# Side-chain requirements at a nanobody interface with a glyoxalase-family protein

A surface that mixes carboxylates with exposed hydrophobic side chains poses a twofold problem: a binder must cover the nonpolar groups while leaving the charges either solvated or paired. The site examined here, an acidic loop beside largely hydrophobic strands, belongs to a glyoxalase/bleomycin resistance/extradiol dioxygenase family protein from Thalassospira marina. Structures and binding changes alike were computed, not measured in the laboratory.

Target sequence: MAHIEHVALWTRDLSASAEFWQHYFGAQLSPVYSSQNRPGYQSIFVSLEKDTRIELMTGPWVHQIQEFEFEGWSHIAISLGSELAVNDKAVELARAGFDVKGPRHTGDGYYEAVFIAPGNILVEILV

Starting nanobody (VHH) sequence: QVQLVESGGGLVQAEGSLRLSCLVSGDTSDASTIGWYRQAPGKQREFVARIVRGFLKNYADSVRGRFTISKDNSKKTLYLQMGSLQPEDTAVYYCRLVSGDDYWGQGTQVTVSS

The predicted pose of the binder on its target:
């Protein structure tokens, strides 16, 4: 049976992006992988409580930032299990200096807040 | 058709402040992303700050805490308040709008002397 094993995202600052997930979401981080075939390529896997992982990657060619309203990738959504958890996380992120919008009830049935994580990752936190 | 016109650049001493403006004309969406990029001599254009989907502010690490992005929808103007300026902030600053299409202004020069 097919499942998403991971999604992969480029970042200009691998350690800062990985540390964000560890600090705010309790993520487990893999050791840094360094490529022999692509000089300067490095990656770290970020594991939350479920099976699907986030692969963070960097390399010397990664210096431009993508916008979110183009064809392709938009965001990831992270379930926190309850409205209380969403509220608490949104407050914590806002106090840390992130611009957080919401939480709010959406027209398509979610309770969510939205912010941009280090590494140019648009994130929804929701129930 | 969308046009972006930057203003407010100039010469400023280190630790000084400047406020950039970007006047937006033409048809735009409230859900669009608008922001500031900069290009120093001999370097690639880099992200500075933006407002994503009309409401989410986002900053490059190099300017976080020193620069503030804002907009005034009634004046159709995007602002960048730049504080604690350093010589490495010297660049041409561009306004960018992403609203189905990708639009750039012609830029305004910011020069920070030591």
């Amino acid at each position: 049976m097919a499942h998403i094993e991971h999604v992969a995202l480029w970042t200009r600052d691998l350690s800062a992006s990985a540390e964000f997930w560890q600090h705010y979401f309790g993520a487990q981080l893999s050791p840094v992988y360094s490529s022999q075939n692509r000089p300067g390529y490095q990656s770290i896997f970020v594991s939350l409580e479920k099976d699907t992982r986030i692969e963070l990657m960097t390399g010397p060619w990664v210096h431009q930032i993508q916008e979110f309203e183009f064809e392709g990738w938009s965001h990831i959504a992270i379930s926190l299990g309850s409205e209380l958890a969403v509220n608490d996380k949104a407050v914590e992120l806002a106090r840390a200096g992130f611009d957080v919008k919401g939480p709010r009830h959406t027209g398509d049935g979610y309770y969510e807040a939205v912010f941009i994580a280090p590494g140019n990752i648009l994130v929804e936190i929701l129930v | 058709q969308v046009q972006l016109v930057e203003s407010g650049g100039g010469l400023v001493q280190a630790e000084g402040s400047l406020r950039l403006s970007c006047l937006v004309s033409g048809d735009t969406s409230d859900a669009s992303t608008i922001g500031w990029y900069r290009q120093a001599p001999g370097k690639q254009r880099e992200f500075v700050a933006r407002i994503v989907r009309g409401f989410l502010k986002n900053y490059a690490d190099s300017v976080r805490g020193r620069f503030t992005i804002s907009k005034d929808n009634s004046k159709k103007t995007l602002y960048l308040q730049m504080g604690s300026l350093q010589p490495e902030d010297t660049a041409v600053y561009y306004c960018r709008l992403v609203s189905g299409d990708d639009y750039w202004g012609q830029g305004t020069q910011v020069t920070v002397s030591s």

Residues were numbered sequentially along each chain, not by an antibody convention. In each round, a script introduced mutations into the best binder so far, termed the reference.

## Binder loops facing target Lys101 and Phe70

In round 1, the predicted effect of tyrosine in place of Phe55 and lysine in place of Val98 was stronger binding, and both were retained. Binder Tyr55 lay against target Lys101, as phenylalanine had. Binder Lys98 kept valine's contact with target Phe70 but not with Glu67, and several hydrogen bonds changed elsewhere. A positive charge may have suited the acidic loop, although neither mutation was tested alone.

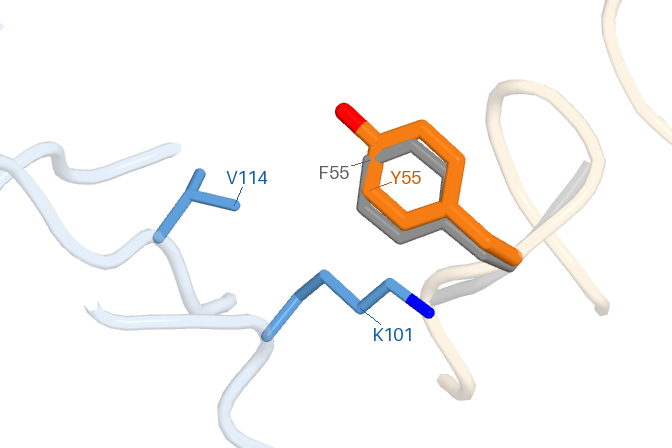
Tyrosine in place of binder Phe55 near target Lys101 and Val114, with the old side chain gray, the new one orange and target residues blue. These views use one predicted model apiece and draw its polar contacts as dashes; some don't hold up in repeat predictions, and the text doesn't count them.

Judged against the reference, asparagine in place of Ser32 and serine in place of Thr33 conferred improved predicted binding in round 2. Binder Ser32 had rested on target Glu69, whereas Asn32 only grazed target Phe68, Glu69 and Phe70. Position 33, previously without a steady partner, brushed target Glu67. These marginal contacts explained little, but binder Arg64 newly reached target Gly97 and Phe98. This variant became the reference.

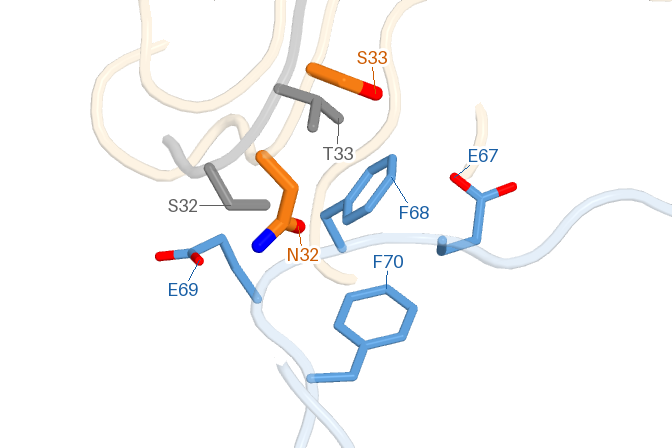
Asparagine and serine in place of binder Ser32 and Thr33, with target Glu67 through Phe70.

## The surface around target Phe68 and Ile116

In round 3, binding by the variant with tryptophan in place of Val52 was predicted to trail that of the reference by far, and it was discarded. Valine had sat against target Phe68 and Ile116, whereas the variant could not be placed reliably. The larger indole was possibly hard to accommodate in this sequence background.

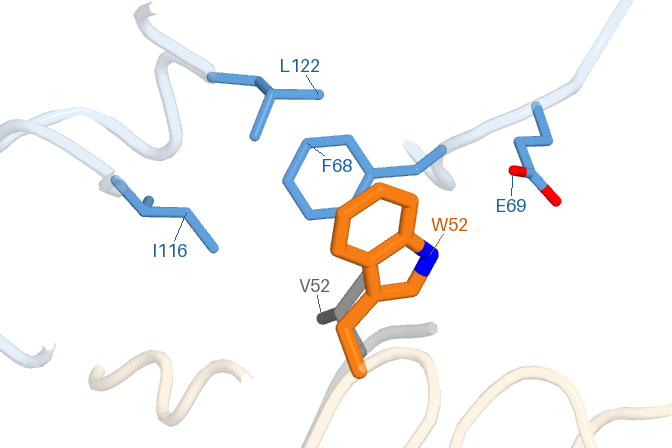
Tryptophan in place of binder Val52, with target Phe68, Glu69, Ile116 and Leu122.

In round 4, threonine in place of Ser33 together with tryptophan in place of Val52 rendered the modelled binder much less sticky toward the target. Serine's light touch on target Glu67 and valine's hydrophobic contacts gave way to an uncertain arrangement. Restoring threonine was thus insufficient to accommodate tryptophan, and the reference stood.

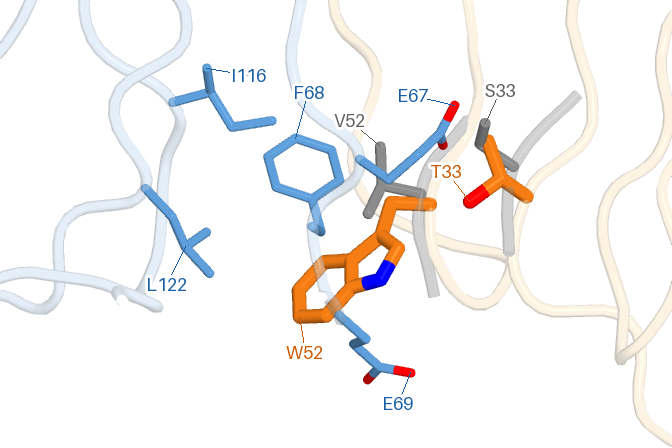
Threonine and tryptophan in place of binder Ser33 and Val52, with target Glu67, Phe68 and Ile116.

Round 5 put leucine in place of Arg50, isoleucine in place of Val52, arginine in place of Tyr55 and asparagine in place of Ser99. The predicted effect was far weaker binding, and none was kept. Binder Arg50 had formed a salt bridge with target Glu67 and a hydrogen bond to the backbone of target Gln66. Leucine's side chain can make neither, but with four mutations and no dependable structure, the cause remained open.

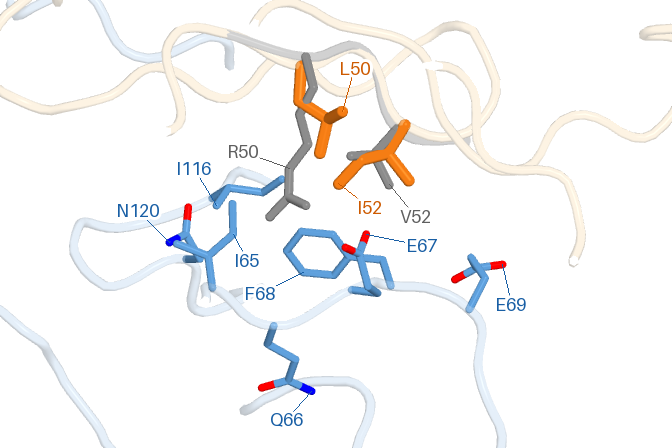
Leucine and isoleucine in place of binder Arg50 and Val52, overlaid on the earlier pose near target Gln66, Glu67 and Phe68.

Compared with the reference, arginine in place of Asn58 and isoleucine in place of Ser99 conferred greatly diminished predicted binding in round 6 and were dropped. Binder Asn58 had contacted target Ile116 and hydrogen-bonded to target Asn120, while Ser99 only skimmed target Phe70. No reliable complex emerged, perhaps because arginine could not reproduce the short amide's geometry.

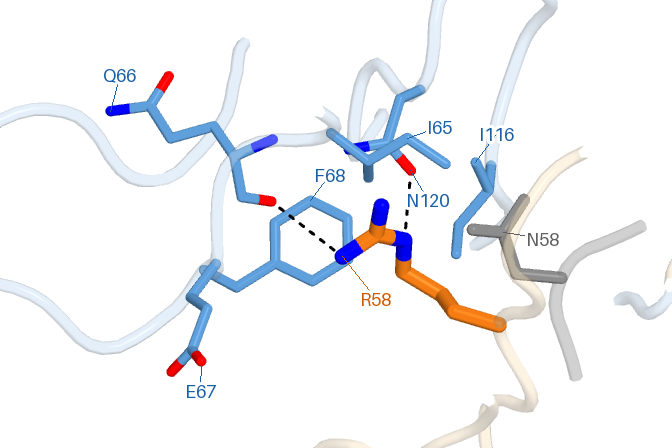
Arginine in place of binder Asn58, with target Phe68, Ile116 and Asn120.

In round 7, computed binding by the variant with serine in place of Asn32 and arginine in place of Lys98 trailed that of the reference, which was kept. Binder Ser32 returned to target Glu69, and position 98 moved from target Phe70 to Glu67 without forming a salt bridge. Binder Arg64 also lost target Phe98, which may have contributed.

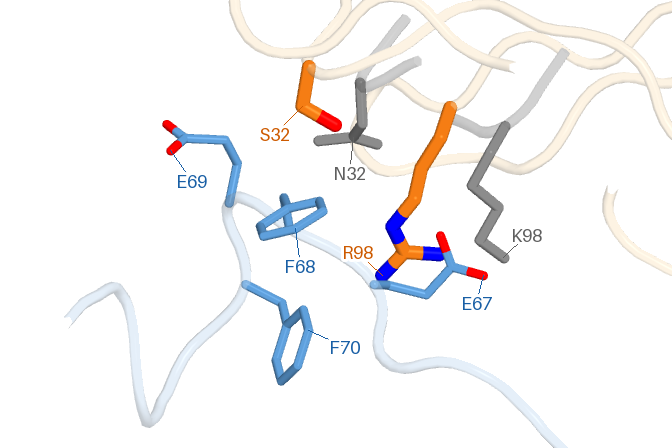
Serine and arginine in place of binder Asn32 and Lys98, with target Glu67 through Phe70.

In round 8, alanine in place of Leu56 left the binder far less adherent in the prediction and was rejected. Leucine had covered target Phe115 and Ile116, whereas the variant had no well-defined position. A methyl group was probably too short to cover this hydrophobic stretch.

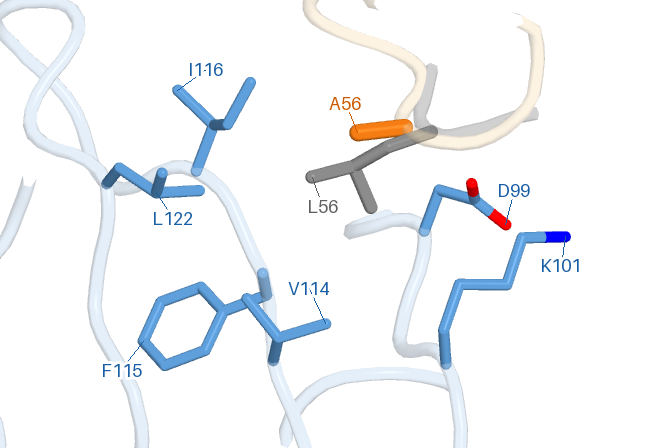
Alanine in place of binder Leu56, overlaid on the earlier pose near target Phe115 and Ile116.

Round 9 combined valine in place of Ala31, threonine in place of Ser33, tryptophan in place of Val52 and valine in place of Asp102. The computed effect was stronger binding, and all four were carried forward. Binder Trp52 kept valine's contact with target Phe68 and exchanged Ile116 for Glu69 and Leu122. Binder Thr33 settled against target Phe68, Asn32 gained a hydrogen bond to target Glu69, and Asp61 reached target Pro118.

Only Val31 and Val102 distinguished this binder from that of round 4, yet neither touched the target steadily. One or both may have shaped the loops to admit tryptophan, although the contacts did not show how.

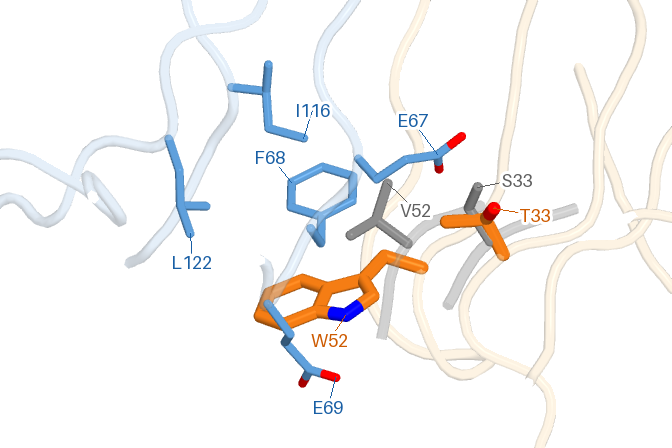
Tryptophan and threonine in place of binder Val52 and Ser33, with target Phe68, Glu69 and Leu122.

Judged against this reference, lysine in place of Asn32 and tyrosine in place of Trp52 conferred diminished predicted binding in round 10 and were not adopted. Binder Lys32 kept a hydrogen bond to the backbone of target Phe68 but lost the one to target Glu69. Tyr52 bonded to that glutamate but no longer reached target Leu122. Reduced packing may have been responsible, since binder Arg64 and Lys98 also lost target Gly97 and Phe70, respectively.

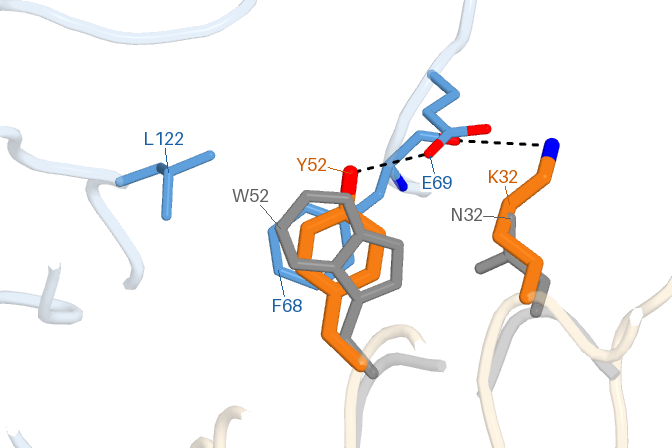
Lysine and tyrosine in place of binder Asn32 and Trp52, with target Phe68, Glu69 and Leu122.

## The CDR2 turn and its flanks

In round 11, binding by the variant with aspartate in place of Gly54 was predicted to surpass that of the reference, which it replaced. Neither residue had a steady target partner, so contacts did not explain the gain. Replacing a flexible glycine may have steadied the loop.

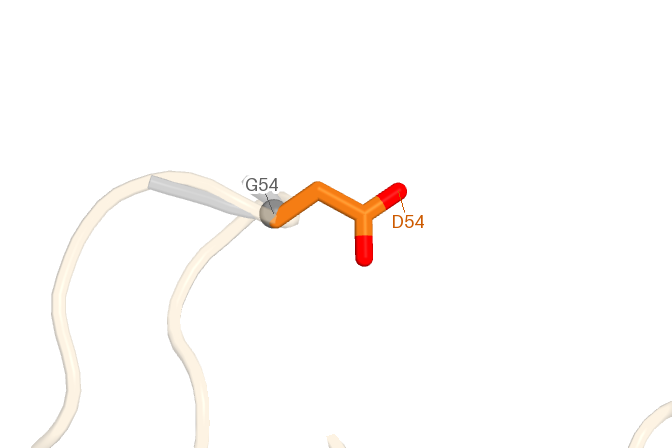
Aspartate in place of binder Gly54, with no target residue close enough to draw.

In round 12, tyrosine in place of Leu56 and serine in place of Arg96 greatly loosened the binder's expected hold, and both were discarded. Leucine had nestled among target Asp99, Lys101, Phe115 and Ile116, while arginine had paired with target Glu67. The variant's placement was uncertain; crowding by the ring or loss of the salt bridge could have been the cause.

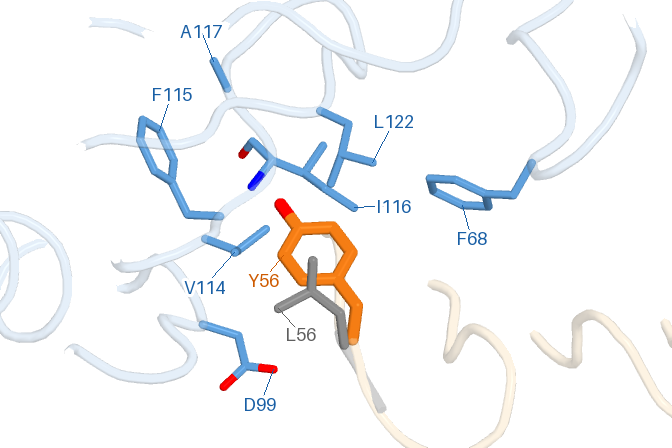
Tyrosine in place of binder Leu56, overlaid on the earlier pose near target Asp99, Phe115 and Ile116.

Round 13 introduced serine in place of Val31, alanine in place of Asn32, valine in place of Trp52 and leucine in place of Lys98. The modelled effect was much weaker binding, so the reference stood. The last three original residues had engaged target Glu67 through Glu69 between them, but the variant gave no trustworthy complex. Because valine had served at position 52 earlier, the loss may have reflected the combination.

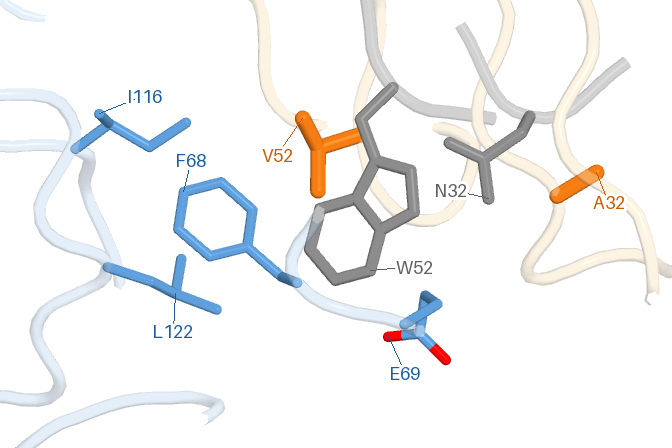
Valine and alanine in place of binder Trp52 and Asn32, with target Phe68, Glu69 and Leu122.

Relative to the reference, arginine in place of Trp52 and threonine in place of Tyr59 conferred sharply diminished predicted binding in round 14 and were set aside. Tryptophan had spanned target Phe68, Glu69 and Leu122, whereas tyrosine scarcely met target Gly97. New contacts could not be assigned, but a charged group plausibly suited this largely nonpolar patch poorly.

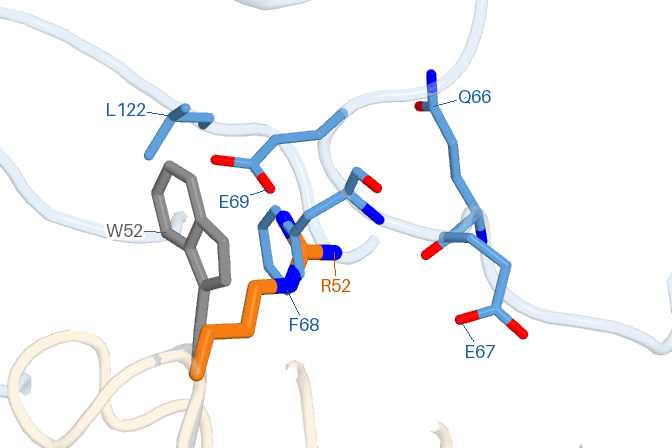
Arginine in place of binder Trp52, overlaid on the earlier pose near target Phe68, Glu69 and Leu122.

The round 15 variant carried alanine in place of Asn32, histidine in place of Arg50, lysine in place of Arg53 and lysine in place of Asn58. Its computed binding fell far behind that of the reference, which was retained. The original side chains had made polar bonds to target Gln66, Phe68, Glu69 and Asn120. Disturbing this network may explain why no clear binding mode emerged, though no single mutation could be blamed.

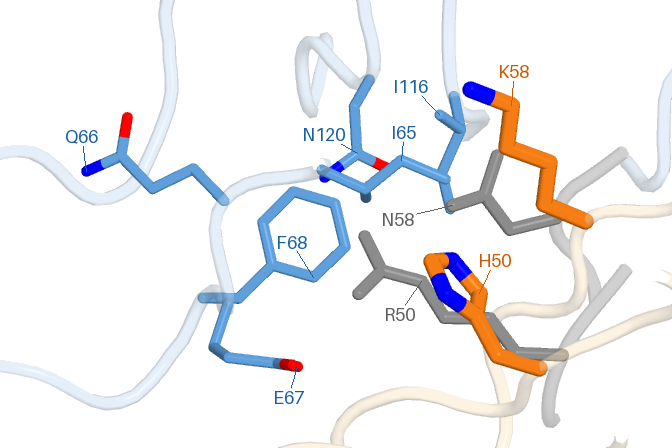
Histidine and lysine in place of binder Arg50 and Asn58, with target Gln66, Phe68 and Asn120.

In round 16, arginine in place of Tyr55 rendered the modelled binder far less sticky and was not kept. Tyrosine had lain along target Lys101 and bonded to it through the backbone, whereas arginine only brushed target Asp99 and Lys101. The mutation probably traded favorable ring packing for repulsion between like charges.

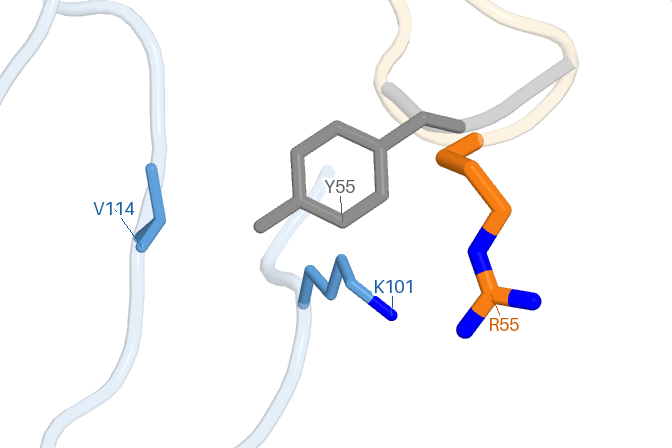
Arginine in place of binder Tyr55, with target Lys101 and Val114.

In round 17, the predicted effect of threonine in place of Asn32 and valine in place of Asn58 was far weaker binding, and neither was retained. Binder Asn32 had hydrogen-bonded to target Phe68 and Glu69, and Asn58 to target Asn120. The variant could not be positioned with confidence, possibly because the branched replacements could not reproduce those hydrogen bonds to the target.

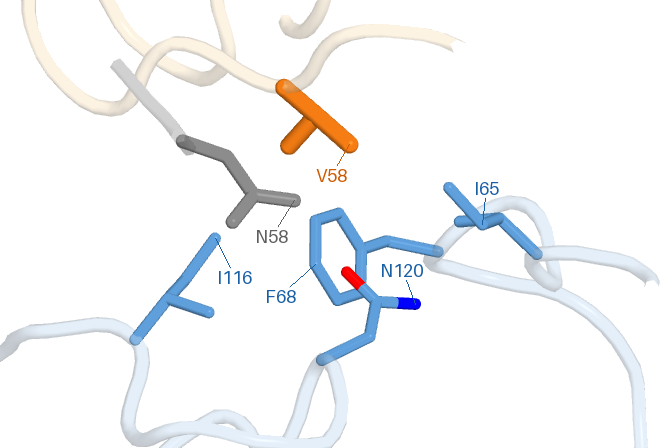
Valine in place of binder Asn58, with target Ile65, Phe68, Ile116 and Asn120.

## The assembled interface

The best design came from round 11 and was predicted to bind far better than the start. It differed by Val31, Asn32, Trp52, Asp54, Tyr55, Lys98 and Val102, with Thr33 restored.

Final sequence: QVQLVESGGGLVQAEGSLRLSCLVSGDTSDVNTIGWYRQAPGKQREFVARIWRDYLKNYADSVRGRFTISKDNSKKTLYLQMGSLQPEDTAVYYCRLKSGDVYWGQGTQVTVSS

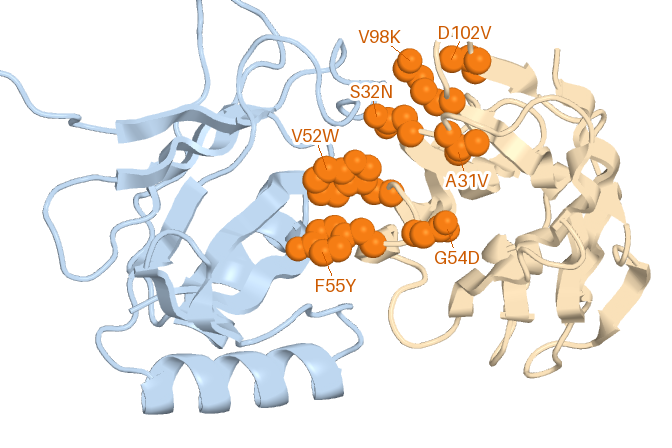
The final complex, with the target pale blue, the binder pale orange and side chains that differ from the start as orange spheres.

The predictions favored an interface carried mainly by CDR2. Single mutations supported an aromatic ring at binder position 55, against target Lys101, and a leucine-sized hydrophobe at 56, over target Phe115 and Ile116. They also favored aspartate over glycine at 54, despite its lack of contacts. Tryptophan at 52, spanning target Phe68 and Leu122, was favored only in a background containing binder Val31, Thr33 and Val102.

Evidence for the polar positions came from combined mutations and was less direct. It favored asparagines at binder positions 32 and 58 for hydrogen bonding, with Arg50, Arg53, Arg96 and Lys98 facing the acidic loop. The predictions argued against shortening Leu56 to alanine, placing a positive charge beside target Lys101, replacing several polar partners at once, or introducing tryptophan at 52 without supporting changes in the other loops.